Designing a minibinder against a HIRAN domain-containing protein

The target is a HIRAN domain-containing protein from Lentimicrobium saccharophilum.

Target sequence: MNRLEFLKQILAGFGGFWLAGKRAEAKPAEKPEPVSLGIMPVAGYRYYDGKKIENRIKPGDKARLKREPENKYDRDAIAVYIMGHKIGYIPRRHNPVIALMMDQQANVNATIAYVNKEEEEEGRVWVEVSV

Starting binder sequence: MDELFEEFLEEYQEYQKQPMTPKNSKKFSKIYKKLKKEIKKKGGSEELLELLEEIHEMAFTGEPPHFPEPDVEILEKNGLKKAAELVKKVLQ

The predicted pose of the binder on its target:
Amino acid sequence: MNRLEFLKQILAGFGGFWLAGKRAEAKPAEKPEPVSLGIMPVAGYRYYDGKKIENRIKPGDKARLKREPENKYDRDAIAVYIMGHKIGYIPRRHNPVIALMMDQQANVNATIAYVNKEEEEEGRVWVEVSV
Amino acid sequence: MDELFEEFLEEYQEYQKQPMTPKNSKKFSKIYKKLKKEIKKKGGSEELLELLEEIHEMAFTGEPPHFPEPDVEILEKNGLKKAAELVKKVLQ
């Protein structure tokens, strides 16, 4: 479905609203449920600032993903930030599809899914990535 | 220590085939911590600790394993015969 057809569907729903006086409510059907792309560890955690804030990182916290297409080691590189701190990267195993979606302007979200308290350097913080 | 290191490497190889999950990452982390403690207690070389830490990091990235010839020598120098034999089997 292209953007024009999507907009037409929204407008058609508004037409129904003024006729009935009650809405079955034009559900904002234009907002699909998030789809999980997986739960993955933040790679390179030991090399960045996660330790400075690790006691504040908890499941449910929002993380920010930042594309680094100019990264000379990985063109699909995606940095992970939380609370304004860089805490590592999306693992290379997972990043090609996610990077493509971000480059296509998809709305990609990341949340902290798990904290492995047995780890202090790698594999401590895990994110769920969704679209 | 040799058998525990061998178990650690077997877990690592498994995670190169299928991504680690939060659940089995906890088990892997416990093995790693026990090995690190044993190496320090028994006076294992700094090279062995660096090898352990490198493999541990690589397990979470999902990159293919790399066991160059120097890694086998590090294992052998520290008396880890079973671990060394495992690495020899997986070398390309």

All structures and changes in binding described here are computed predictions, not measurements.

1. Q: The binder's Gln16 grazes target Arg93, Ala59 has no lasting contact, and Glu57 salt-bridges target Arg46 and hydrogen-bonds Tyr47 while pressing against Glu122. Do serine in place of Gln16, alanine in place of Glu57 and glycine in place of Ala59 compromise modelled binding? A: They don't; they strengthen predicted binding, and all three are carried forward. The binder shifts: its Ala57 rests on target Tyr47, its Ser16 backbone bonds to Arg93, and its Tyr32 gains a hydrogen bond to Glu121. Less repulsion from target Glu122 may help, though this mutant cannot separate the swaps.

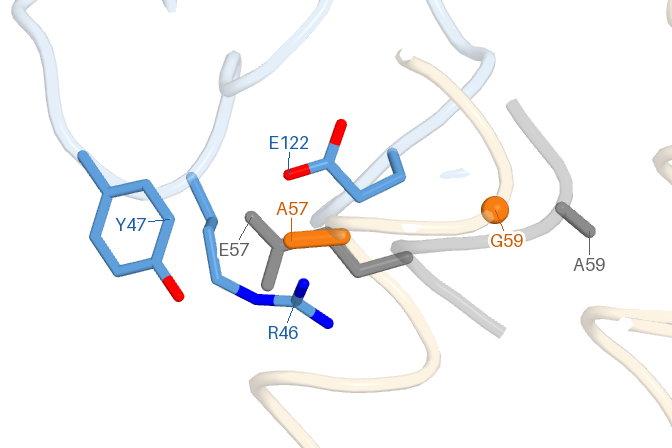
Alanine in place of Glu57 and glycine in place of Ala59, with old side chains gray, new ones orange, and target Arg46, Tyr47 and Glu122 blue. These views use one predicted model apiece and draw its polar contacts as dashes; a bond that most other predictions lack is treated as absent in the text.

2. Q: The binder's Pro22 sits on target Tyr114 and Trp126, its Tyr32 hydrogen-bonds Arg46 and Glu121, and its Glu53, near Glu121, bonds to Arg46 through the backbone. Would serine in place of Pro22, phenylalanine in place of Tyr32 and isoleucine in place of Glu53 be preferred? A: No, the best design so far is predicted to bind far better. The mutant cannot be placed reliably. Losing the proline ring or tyrosine hydroxyl could be responsible.

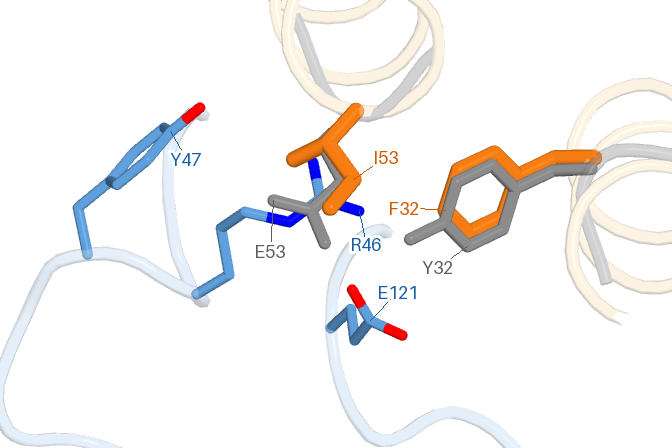
Phenylalanine in place of Tyr32 and isoleucine in place of Glu53, overlaid on the earlier pose beside target Arg46, Tyr47 and Glu121.

3. Q: The binder's Pro19 lies against target Arg93, which its Lys17 and Gly62 only brush. Is weaker binding expected with arginine in place of Lys17, valine in place of Pro19 and arginine in place of Gly62? A: Yes, far weaker binding is predicted. No dependable bound arrangement emerges. Added positive charge beside target Arg93, or altered loop shapes, might be the cause.

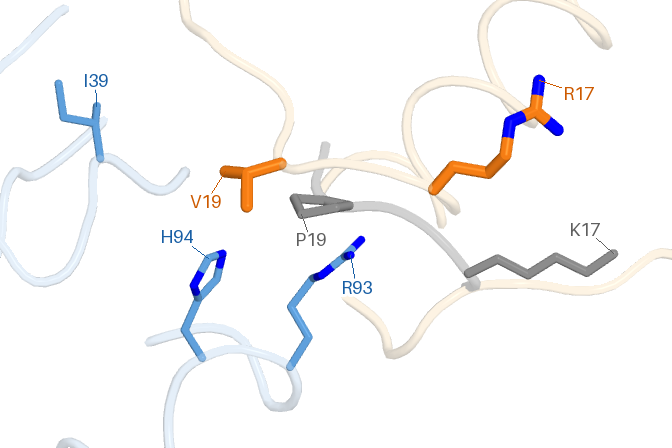
Valine in place of Pro19 and arginine in place of Lys17, with target Ile39, Arg93 and His94.

4. Q: The binder's Glu54, in its third helix, hardly reaches target Tyr47. Does a mutant with valine in place of Glu54 outperform the best design so far? A: Yes, it is predicted to bind better, and the swap is kept. Val54 settles on target Phe6 and Ile10, a hydrophobic patch that probably suits it better than a carboxylate. Binder Met20 also moves from target Trp126 to Pro41, Pro91 and Arg93.

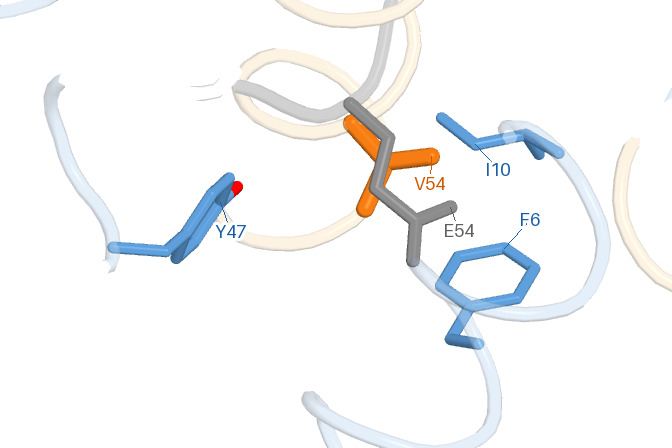
Valine in place of Glu54, with the old binder overlaid on the new pose beside target Phe6, Ile10 and Tyr47.

5. Q: The binder's loop residue Met20 now nestles against target Pro41, Pro91 and Arg93. Is serine in place of Met20 a predicted gain-of-affinity swap? A: No, it sharply reduces computed affinity. Ser20 touches target Pro41 and Trp126 and hydrogen-bonds Arg93, but the binder shifts, and its Ser16 and Thr61 lose their backbone bonds to Arg93. Serine is probably too short and polar to fill methionine's space.

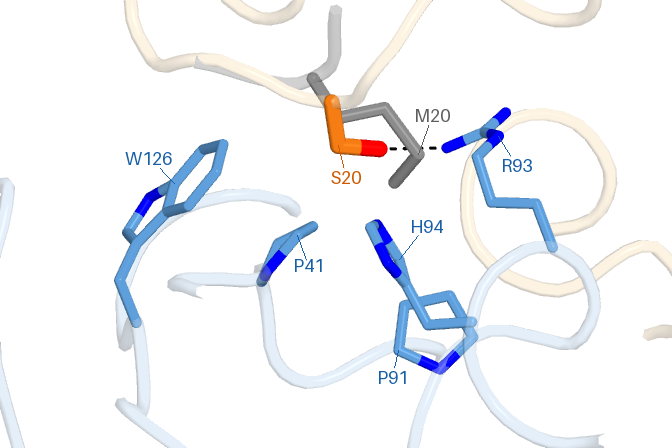
Serine in place of Met20, with target Pro41, Pro91, Arg93 and Trp126.

6. Q: The binder's Tyr32, in its second helix, hydrogen-bonds target Arg46 and Glu121. Tell me if tryptophan in place of Tyr32 compromises modelled binding. A: Yes, predicted binding is severely compromised. The mutant's position on the target is uncertain. Tryptophan is bulkier and lacks the hydroxyl, so it presumably cannot reproduce tyrosine's bonds.

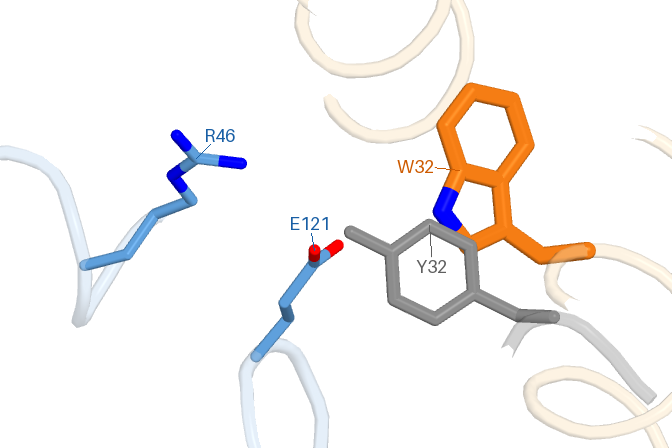
Tryptophan in place of Tyr32, with target Arg46 and Glu121.

7. Q: The binder's loop residue Gln18 makes a backbone hydrogen bond to target Arg93. Would a mutant with lysine in place of Gln18 be preferred over the best design so far? A: Yes, it is predicted to bind better, and Lys18 is carried forward. The backbone bond persists, while binder Ser25 loses contact with target Trp126. These contacts do not explain the gain.

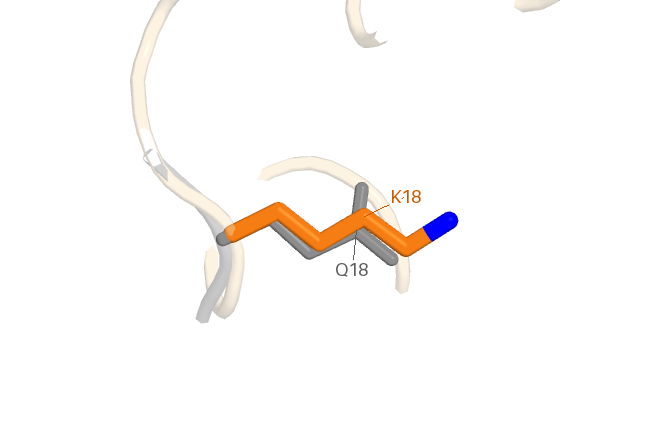
Lysine in place of Gln18, with no target residue near enough to draw.

8. Q: The binder's Phe60, in its third helix, lies against target Pro41, Glu122 and Gly123. Is a mutant with aspartate in place of Phe60 predicted to bind less well? A: Yes, much weaker binding is expected. No reliable complex emerges. The likely trouble is that aspartate removes a broad nonpolar surface and brings negative charge near target Glu122.

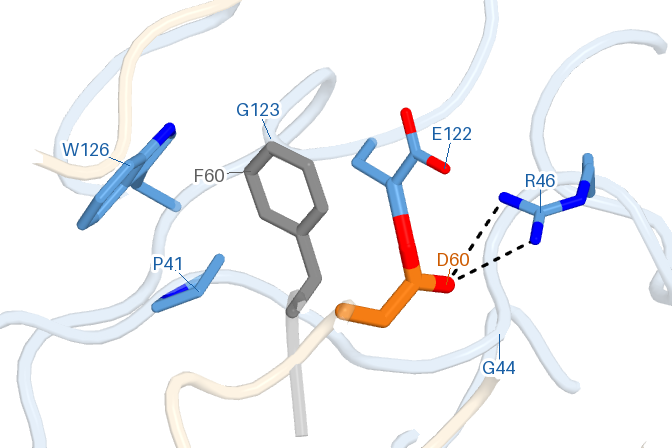
Aspartate in place of Phe60, with target Pro41, Glu122, Gly123 and Trp126.

9. Q: The binder's Ala57 now rests on target Glu122. Does a mutant with glycine in place of Ala57 outperform the best design so far? A: No, they are predicted to perform alike, so alanine stays. Gly57 only skims target Arg46 and Glu122. Binder Glu53 trades its salt bridge with Arg46 for a backbone bond, and binder His56 gains a hydrogen bond there. The alanine methyl group appears dispensable.

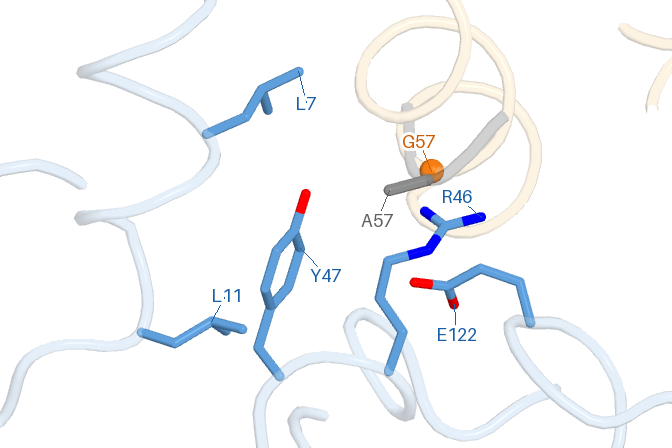
Glycine in place of Ala57, with target Arg46, Tyr47 and Glu122.

10. Q: The binder's Ala57, still against target Glu122, is glutamate in the starting sequence. Is glutamate in place of Ala57 a predicted gain-of-affinity swap? A: No, it greatly reduces computed affinity. The binder shifts, and Glu57 hydrogen-bonds target Tyr47 but lies against negatively charged Glu122. Repulsion or crowding probably outweighs that bond, which fits both alanine and glycine faring better here.

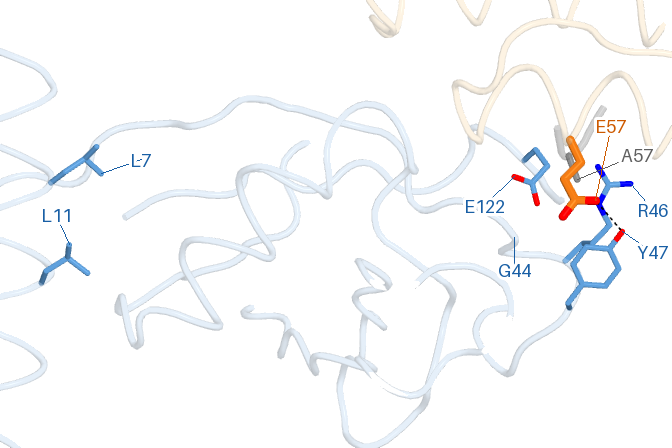
Glutamate in place of Ala57, with target Arg46, Tyr47 and Glu122.

11. Q: The binder's Pro22 contacts target Tyr114 and Trp126, while its Glu53 and Glu63 salt-bridge target Arg46 and Arg92, respectively. Tell me if methionine in place of Pro22, aspartate in place of Glu53 and isoleucine in place of Glu63 compromise predicted binding. A: Yes, modelled binding suffers badly. Met22 additionally reaches target Asn116, Asp53 keeps the bridge, and Ile63 touches target Tyr73, Asp74 and Arg92 without pairing charges. The binder shifts, breaking its Thr61 backbone bond to target Arg93. Losing the proline or the Arg92 bridge could each contribute.

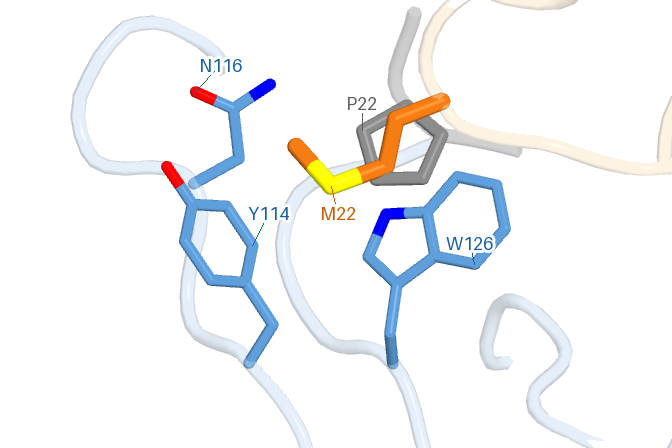
Methionine in place of Pro22, with target Tyr114, Asn116 and Trp126.

12. Q: The binder's Tyr32 leans on target Glu121 and hydrogen-bonds both it and Arg46. Would lysine in place of Tyr32 be preferred for engaging the target? A: No, the best design so far is expected to bind far better. Lys32 merely grazes target Glu119, and the shifted binder loses its Lys33 links to target Glu118 and Glu119. Positive charge apparently cannot replace a rigid ring presenting a hydroxyl, even beside this acidic loop.

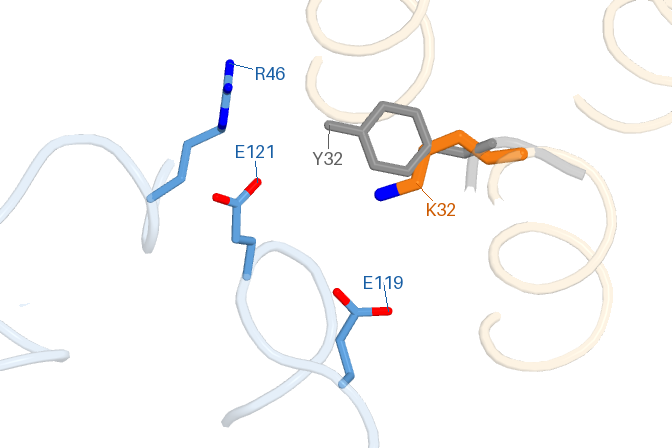
Lysine in place of Tyr32, with target Arg46, Glu119 and Glu121.

13. Q: The binder's Phe60 covers target Pro41, Glu122 and Gly123. Is weaker binding expected with valine in place of Phe60? A: Yes, far weaker binding is predicted. The mutant finds no trustworthy placement. Hydrophobicity alone seems insufficient, as valine is probably too short to span this surface.

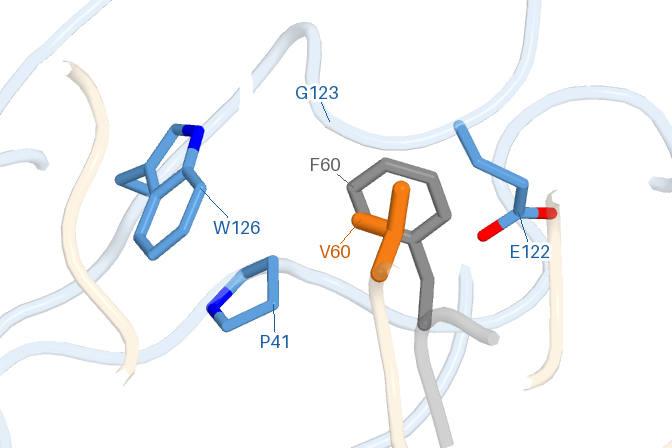
Valine in place of Phe60, with target Pro41, Glu122, Gly123 and Trp126.

14. Q: The binder's Asp71, in its fourth helix, just brushes target Phe6. Does a mutant with tyrosine in place of Asp71 outperform the best design so far? A: No, it is predicted to underperform by a wide margin. Tyr71 makes no lasting target contact, and binder Lys36 is no longer close to target Arg46. Neither change accounts for the loss.

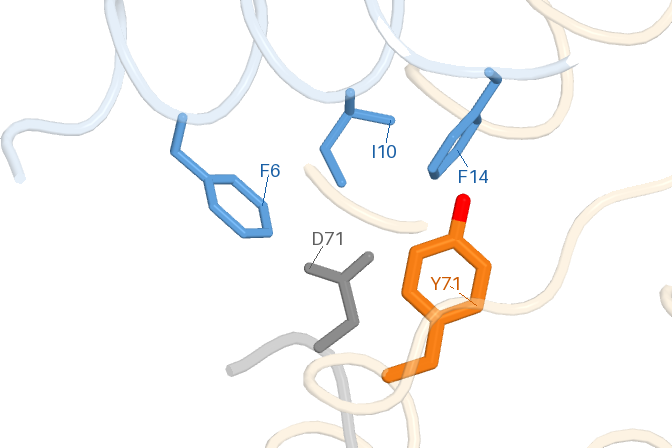
Tyrosine in place of Asp71, with target Phe6, Ile10 and Phe14.

15. Q: The binder's Lys18 backbone bonds to target Arg93, its Pro22 meets Tyr114 and Trp126, and its His56 touches Glu122. Do glutamate in place of Lys18, valine in place of Pro22 and tyrosine in place of His56 raise computed affinity? A: No, predicted affinity falls steeply. Val22 and Tyr56 keep the same partners, but Glu18 scarcely reaches target Arg93, and binder Tyr32 loses its bond to target Arg46. The lost hydrogen bonds may matter, though no single swap can be blamed.

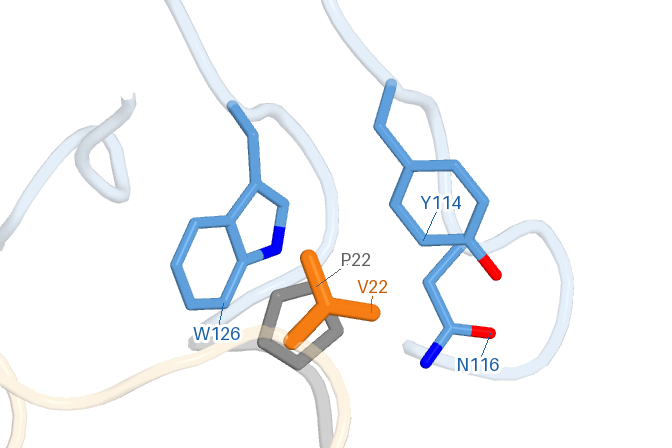
Valine in place of Pro22, with target Tyr114, Asn116 and Trp126.

16. Q: The binder's Pro22 sits early in its second helix, against target Tyr114 and Trp126. Tell me if methionine in place of Pro22, on its own, compromises modelled binding. A: Yes, predicted binding is heavily compromised. Met22 keeps both aromatic partners and adds target Asn116, yet binder Tyr32 and Glu63 lose their links to target Arg46 and Arg92, respectively. Compact, rigid proline may seat the helix so that distant contacts line up, consistent with every mutant lacking it faring poorly.

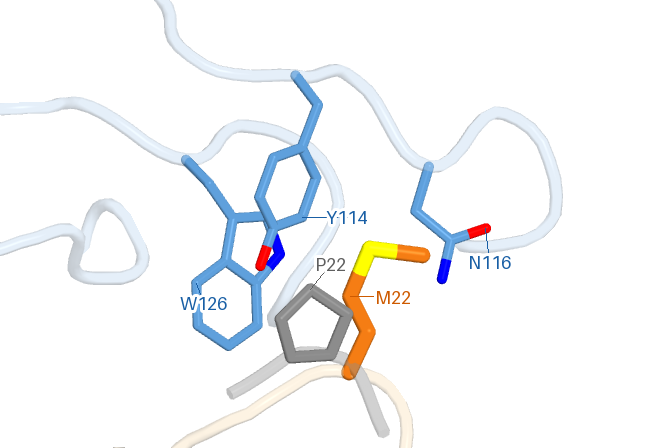
Methionine alone in place of Pro22, with target Tyr114, Asn116 and Trp126.

17. Q: The binder's Phe60 rests on target Pro41, Glu122 and Gly123. Would a mutant with leucine in place of Phe60 be preferred? A: No, the best design so far is predicted to bind much better. The mutant has no dependable bound position. Together with aspartate and valine, this suggests the site needs phenylalanine's large, flat ring.

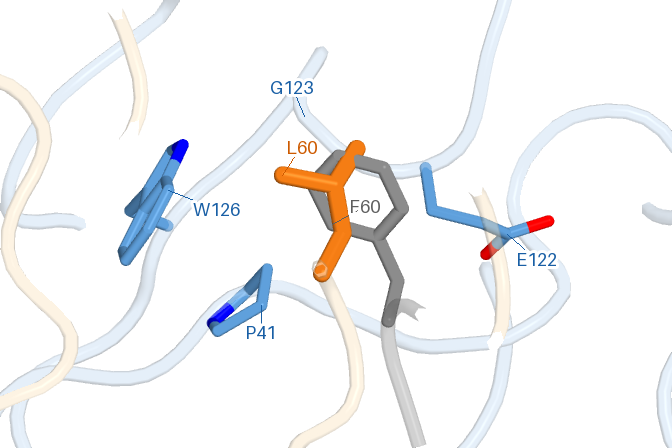
Leucine in place of Phe60, with target Pro41, Glu122, Gly123 and Trp126.

The best design overall comes from mutant 7. It carries Ser16, Lys18, Val54, Ala57 and Gly59, has a confidently modelled interface, and is predicted to bind far better than the starting binder.

Final binder sequence: MDELFEEFLEEYQEYSKKPMTPKNSKKFSKIYKKLKKEIKKKGGSEELLELLEVIHAMGFTGEPPHFPEPDVEILEKNGLKKAAELVKKVLQ

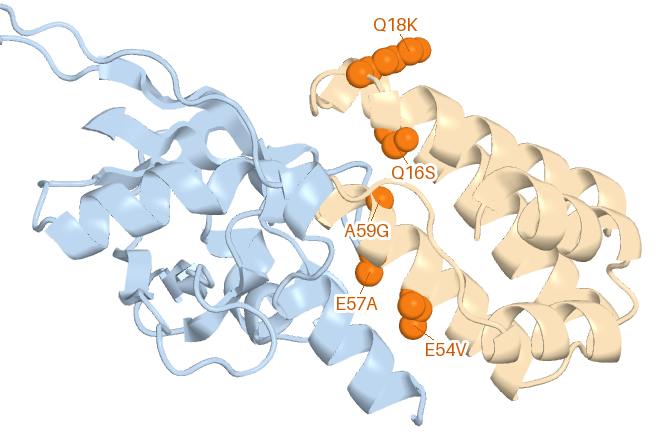
The whole final complex, with the target pale blue, the binder pale orange and side chains that differ from the start as orange spheres.

What does this target want from a binder? The predictions favor four anchors: phenylalanine at 60 against target Pro41, Glu122 and Gly123; tyrosine at 32 bonding to target Arg46 and Glu121; proline at 22 on target Tyr114 and Trp126; and methionine at 20 against target Pro41, Pro91 and Arg93. They also favor a small, uncharged residue at 57 beside target Glu122, and hydrophobic valine at 54, which ends up on target Phe6 and Leu7. Around these, the binder's backbone holds target Arg93 through positions 16, 18, 61 and 62. Lysine is favored over glutamine at 18, and aspartate over tyrosine at 71, for reasons the contacts leave open.

The predictions argue against acidic side chains at binder positions 57 and 60, against shrinking Met20 to serine, and against replacing the anchors even with related residues, such as leucine at 60 or tryptophan at 32.